Minibinder mutants against PurQ

The target is phosphoribosylformylglycinamidine synthase subunit PurQ from Actinomycetota.

Target sequence: MMRVGVVTFPGTLDDQDAARAVRLAGAEAVPLWHADHDLRGVDAVFLPGGFSYGDYLRCGAISRFAPLMEELIPAAKAGLPVLGTCNGFQILCEAHLLPGALTRNAGLHYLCRDQGIRVENNATAWTGQFDQGQEILLPIKHGEGRYVADAATLAELERAGRVVFRYTGGNPNGSLNDIAGICNEAGNVVGLMPHPEHAVEELTGAPSVDGRGFFTSILKKLVTA

Starting binder sequence: GSFGYDPKLSNLSAYDKLYEKLMKIVKKYKNDPDKMKEEFKKELQKFKDKQGLTDDQAYRVFLRYRRKFEKVLYDLGINPYLVFKGLFR

Folding the sequences together gives this model.
Amino acid sequence: MMRVGVVTFPGTLDDQDAARAVRLAGAEAVPLWHADHDLRGVDAVFLPGGFSYGDYLRCGAISRFAPLMEELIPAAKAGLPVLGTCNGFQILCEAHLLPGALTRNAGLHYLCRDQGIRVENNATAWTGQFDQGQEILLPIKHGEGRYVADAATLAELERAGRVVFRYTGGNPNGSLNDIAGICNEAGNVVGLMPHPEHAVEELTGAPSVDGRGFFTSILKKLVTA
Amino acid sequence: GSFGYDPKLSNLSAYDKLYEKLMKIVKKYKNDPDKMKEEFKKELQKFKDKQGLTDDQAYRVFLRYRRKFEKVLYDLGINPYLVFKGLFR
């Protein structure tokens, strides 16, 4: 059985949702605590998001110094598949596993809605079950979701096919180039602002079940590896 | 596995009543997040017991409304983590 680590940091709210999404896809969800130095032999890692109650204590910079990150960063650089959503994406940027940063929304409003995005790259570890150009509908819930990077970084992301998702139907937060999510050069690390873990079951009030494709993609990737 | 279908979780009318009760708790204890969390948890436990649900099933019912509560708490200046952490863990 494939084992997917689900990370809990101080302020993680969506770790239970992430674990449920992993189990529903047919894998074992392995809890990983930020203060431990042990990835527990997992085949992939999911960094979920959620509200951070300590807005002054939860920033990605604090999370990148967690003992677990000392193990995760080298493993991700060596090819371990990693998914970061919302705060998890912020942590991946702060840990320098992904370039750029997430800042306050351009409108200065907390967003809580269903958001369309387009799959720009279906060749990552987490996107293989989507069609190229497929539009999917996922919840967003964030106040600091504006993706920014310098011009050289943006040009490289575009040139190398490392923009994985773009917002459709309007840009909700002012992210540069409508970027909703990106990957690293190898395609094993993916970060996005929307929440696929909230879009896996109809009965939980999800806008769609389009989030299922993230988890089926990684399971098929791991089986065929 | 199949994604998440459970016939016990199809009673939407009962779940909307739960939502209304939980919203009343949020409004009543908006200035006391610790008390809000305590009362929120008690109401979910009562619902779980009345409906004969497991912890996981009861949590899945709550998830149906979680996004609405997150927005309400945010608008009240309350970090949802202070209310939702540890529900049915």

All structures and effects on binding described here come from computational prediction, not from laboratory measurement.

1. Problem: Would F3W, G4K, D56Q and R67Y together tighten or loosen the starting binder's grip? Solution: Loosen it, by prediction. In the starting design, which is the first baseline, F3 rests against target L24, A25, V200 and R212, while G4 only grazes the target. Binder D56 and R67 form salt bridges with target R20 and D114, respectively. The mutant gives up both charges, but it cannot be placed reliably on the target, and no single mutation can be blamed.

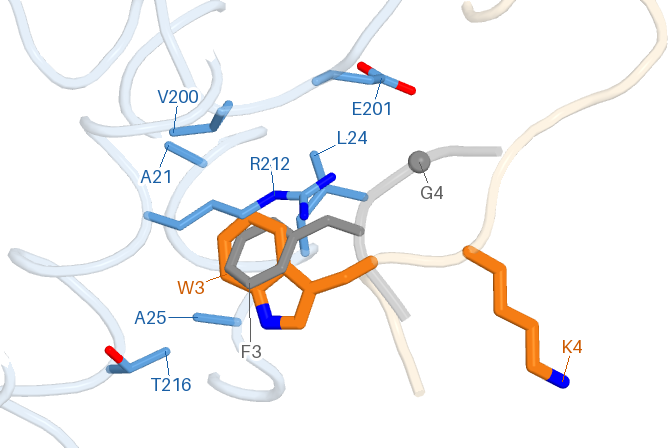
F3W and G4K near target L24, A25, V200, E201 and R212, with old side chains gray, new ones orange and target residues blue. These views use one predicted model apiece and draw its polar contacts as dashes; the text counts only contacts that most of the models share.

2. Problem: How is binding affected by R66G? Solution: Negatively, in the prediction. From the binder's third helix, R66 forms salt bridges with target D14 and D17 and a hydrogen bond to H198. The mutant's position is uncertain, but glycine has no side chain to offer that acidic pair and may also destabilize the helix.

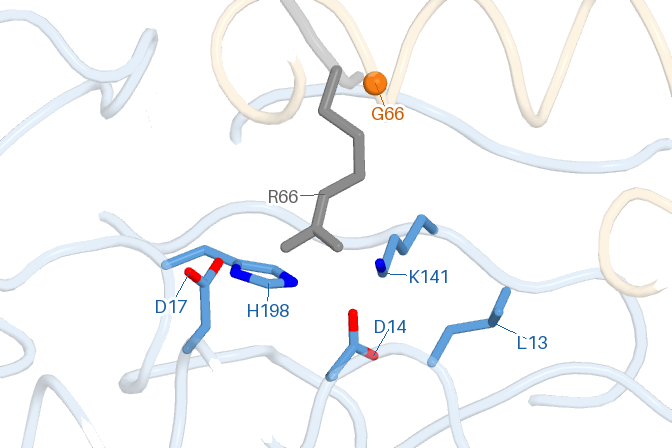
R66G beside target D14, D17, K141 and H198.

3. Problem: Suppose R67Y is swapped in alone. Is that an upgrade for binding? Solution: No, a predicted downgrade. Binder R67 lies against target C112 and P139 and pairs with D114. With tyrosine, no dependable binding arrangement emerges. A rigid, neutral ring may fit this spot less well than a long, flexible, positive side chain.

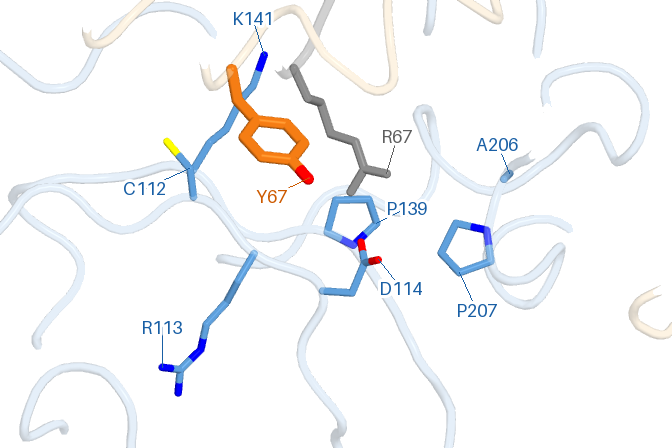
R67Y near target C112, D114, P139 and K141.

4. Problem: Would R66L with Y74N compromise the binder's hold? Solution: Yes, it is predicted to suffer severely. Leucine cannot replace the salt bridges from binder R66 to target D14 and D17, and asparagine lacks the ring that binder Y74 lays against target Y110. Both losses may contribute, although the modelled complex is too uncertain to show what the new residues do.

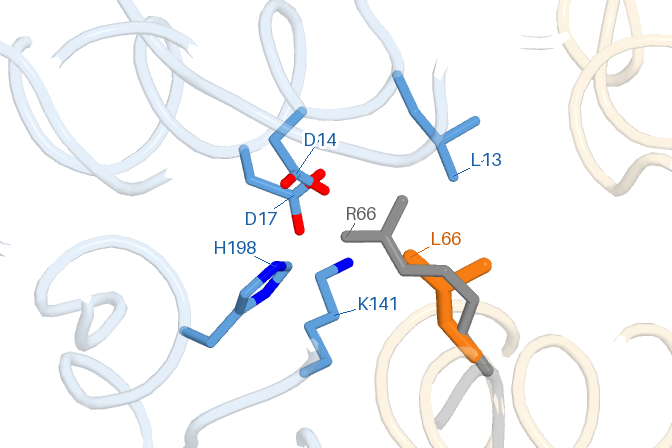
R66L near target D14, D17 and H198, with the mutant overlaid on the baseline pose.

5. Problem: How do F3Y, D56E, E70M and F84I look for binding? Solution: Poor; predicted binding deteriorates. Baseline E70 touches target F51 and forms a salt bridge with K141, which methionine cannot make. The other mutations add a hydroxyl by the largely nonpolar patch around target L24, lengthen the acid facing target R20, and replace the ring against target L13. With no trustworthy pose, their effects cannot be separated.

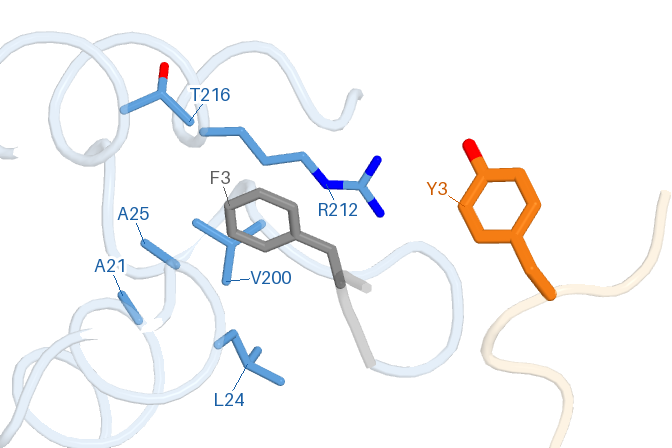
F3Y near target L24, A25, V200 and R212, with the mutant overlaid on the baseline pose.

6. Problem: Does the combination of G4I, D56Y, Y81E and R89N weaken or strengthen the grip? Solution: It is expected to weaken it greatly. Y81, in the binder's fourth helix, covers target G11, T12 and Y53, while binder D56 and R89 pair with target R20 and D15, respectively. The mutant trades that ring for an acid, neutralizes both charged residues and adds bulk at position 4. Its placement is unresolved, so the main cause is unknown.

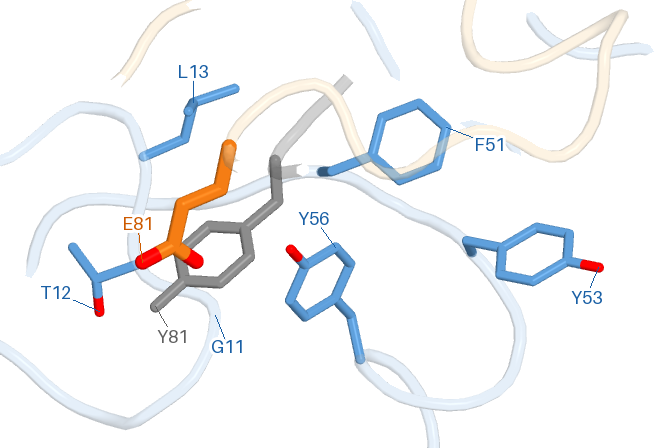
Y81E among target G11, T12, L13, F51 and Y53.

7. Problem: Would R66Q, E70D, K71L and Y74W tighten or loosen the grip? Solution: Loosen it considerably, as computed. All four positions lie along the third helix, where they meet target D14 and D17, K141, C112 and Y110, respectively. No convincing complex is modelled. Removing the charge at binder 66 and shortening the acid at 70 plausibly disrupts charge pairing, though the other mutations may share the blame.

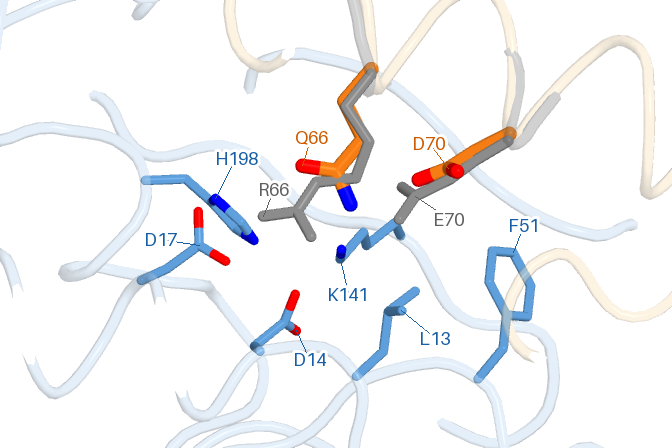
R66Q and E70D near target D14, D17, F51 and K141, with the mutant overlaid on the baseline pose.

8. Problem: How is binding affected by F3W alone? Solution: Positively, in the prediction. In the binder's opening loop, tryptophan keeps the contacts with target L24, A25, V200 and R212 and also reaches T216, so its larger ring probably covers this patch more fully. Elsewhere, binder Y15 and R60 pick up target L203 and binder Y81 meets target L13, while binder N79 loses its hydrogen bond to the target S52 backbone. This mutant becomes the baseline.

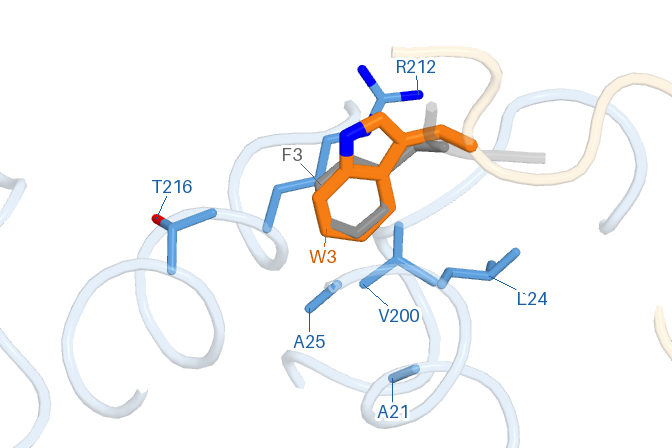
F3W among target L24, A25, V200, R212 and T216.

9. Problem: Suppose Y59F, R60E, R66M and E70S are swapped in. Is that an upgrade? Solution: No, a steep predicted downgrade. In the baseline, Y59 hydrogen-bonds to target Q16, and salt bridges join R60 to target E201, R66 to target D14 and D17, and E70 to target K141. The mutant finds no reliable pose, probably because it removes or reverses the groups behind all these polar links.

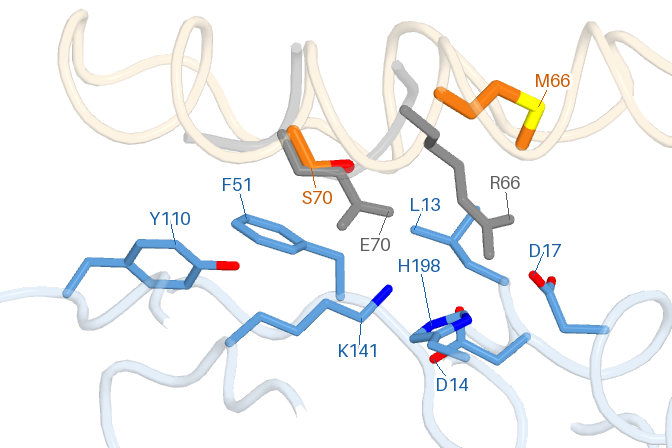
R66M and E70S near target D14, D17, F51 and K141, with the mutant overlaid on the baseline pose.

10. Problem: Would L63P, K71R, Y81Q and R89M compromise the hold? Solution: Yes, the modelled hold weakens. Binder L63 sits against target D17 and T204, whereas proline only skims D17 and H198 and may distort the third helix. Binder R71 still meets target Y110 and C112, and Q81 keeps target G11 and L13 while adding a hydrogen bond to the P10 backbone. M89 loses the salt bridge to target D15, and binder L9 and Y15 leave target L203. Proline is a plausible culprit, but it is not tested alone.

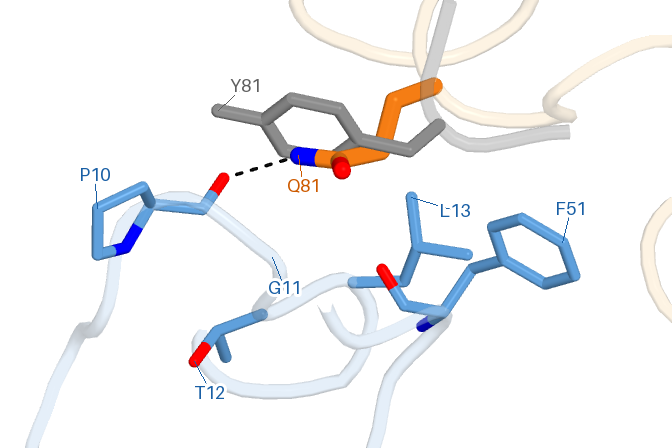
Y81Q near target P10, G11 and L13.

11. Problem: How does R64Q look for binding? Solution: Poor; computed binding declines. Baseline R64, in the third helix, lies along target L203 and T204 and hydrogen-bonds to the L203 backbone. The shorter glutamine merely brushes this loop, and binder L9 and Y15 also lose contact with it. New links, including a salt bridge from binder D56 to target R23, apparently do not compensate.

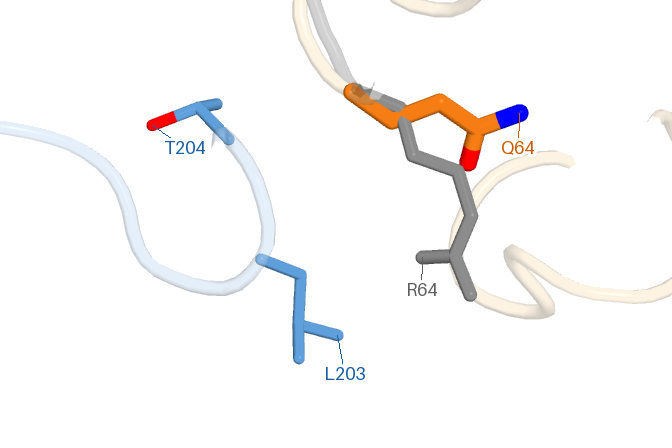
R64Q beside target L203 and T204, with the baseline binder overlaid on the mutant's pose.

12. Problem: Does R64L weaken or strengthen the grip? Solution: Weakens it, according to the prediction. Leucine preserves the packing against target L203 and T204, but its side chain cannot hydrogen-bond, and binder L9 and Y15 again come away from L203. Together with R64Q, this suggests that the position needs both arginine's reach and its ability to donate a hydrogen bond.

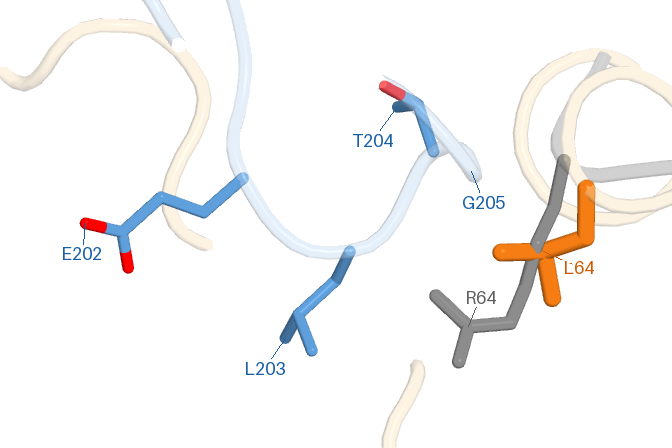
R64L beside target E202, L203, T204 and G205.

13. Problem: Would S10Q with R89Q tighten or loosen the grip? Solution: Tighten it, by prediction. Binder loop position 10 has no stable target contact before or after, and the terminal Q89 gives up arginine's contacts with target D15 and Q16. Binder Y59 gains a hydrogen bond to target D17, while binder R67 loses its salt bridge to target D114. These contacts do not readily explain the gain. Both mutations join F3W in the baseline.

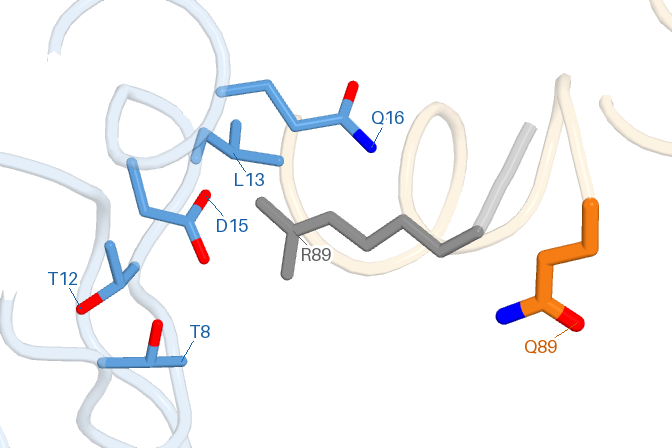
R89Q near target T12, L13, D15 and Q16.

14. Problem: How is binding affected by W3F, Y15N, D55E and F84L? Solution: Positively, as modelled. Binder position 3 leaves the patch around target L24, N15 drops tyrosine's contact with target L203, and position 55 stays out of steady contact. L84, like the phenylalanine before it, only grazes target L13. Binder Q10, R60 and E70 gain contacts with target L203, T204 and L13, respectively, while losses include the salt bridge from binder D56 to target R20. The contacts alone single out no cause, and all four mutations carry into the baseline.

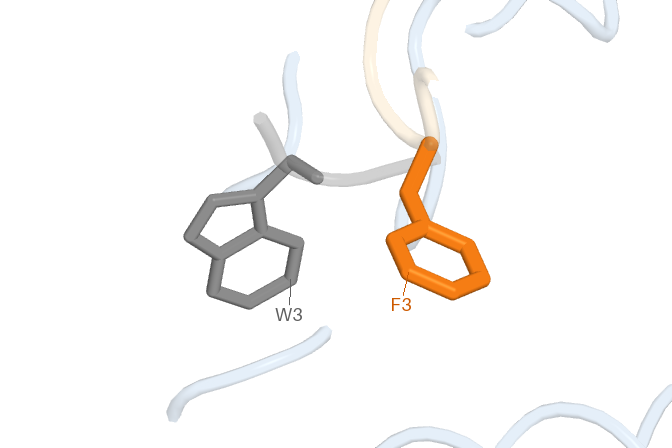
W3F with the previous binder overlaid on the mutant's pose and no target residue close enough to be drawn.

15. Problem: Suppose L84F is swapped in. Is that an upgrade? Solution: No, a large predicted downgrade. In the fourth helix, phenylalanine presses on target L13 more fully than leucine does, but neighboring binder K85 loses both its own contact with L13 and its hydrogen bond to the target T12 backbone. The smaller leucine probably leaves room for K85 to settle, which suggests that F84L contributes to the previous mutant's gain.

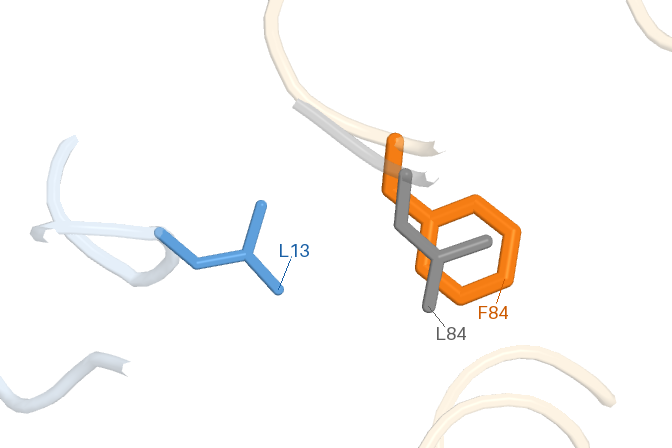
L84F beside target L13.

The best design is mutant 14, which is predicted to bind far better than the start and differs from it by S10Q, Y15N, D55E, F84L and R89Q.

Final binder sequence: GSFGYDPKLQNLSANDKLYEKLMKIVKKYKNDPDKMKEEFKKELQKFKDKQGLTEDQAYRVFLRYRRKFEKVLYDLGINPYLVLKGLFQ

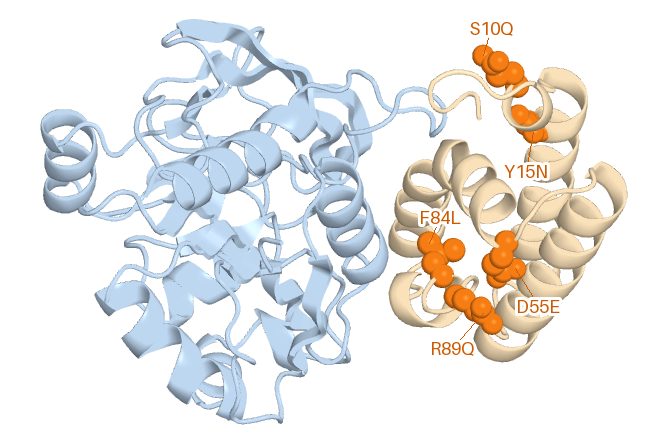
The whole final complex, with the target pale blue, the binder pale orange and side chains that differ from the start shown as orange spheres.

The predictions favor a binder whose third helix matches the target's charges and polar groups. Single mutations support arginine at 66 for target D14 and D17, at 64 for the target's L203 and T204 loop, and at 67 near target P139. With less direct evidence, they also favor an acid at 70 for target K141, a positive charge at 60 for target E201, and tyrosine at 59 for target D17.

Around this core, binder Y74, P80 and Y81 offer rings to target F51, and binder L9 and Q10 meet target L203. Leucine is preferred to phenylalanine at 84, beside a K85 that reaches target T12, L13 and D15. Tryptophan at 3 helps in the starting design, but the best design manages without it. The predictions argue against glycine at 66, glutamine or leucine at 64, tyrosine at 67, and stripping several polar groups from the third helix at once.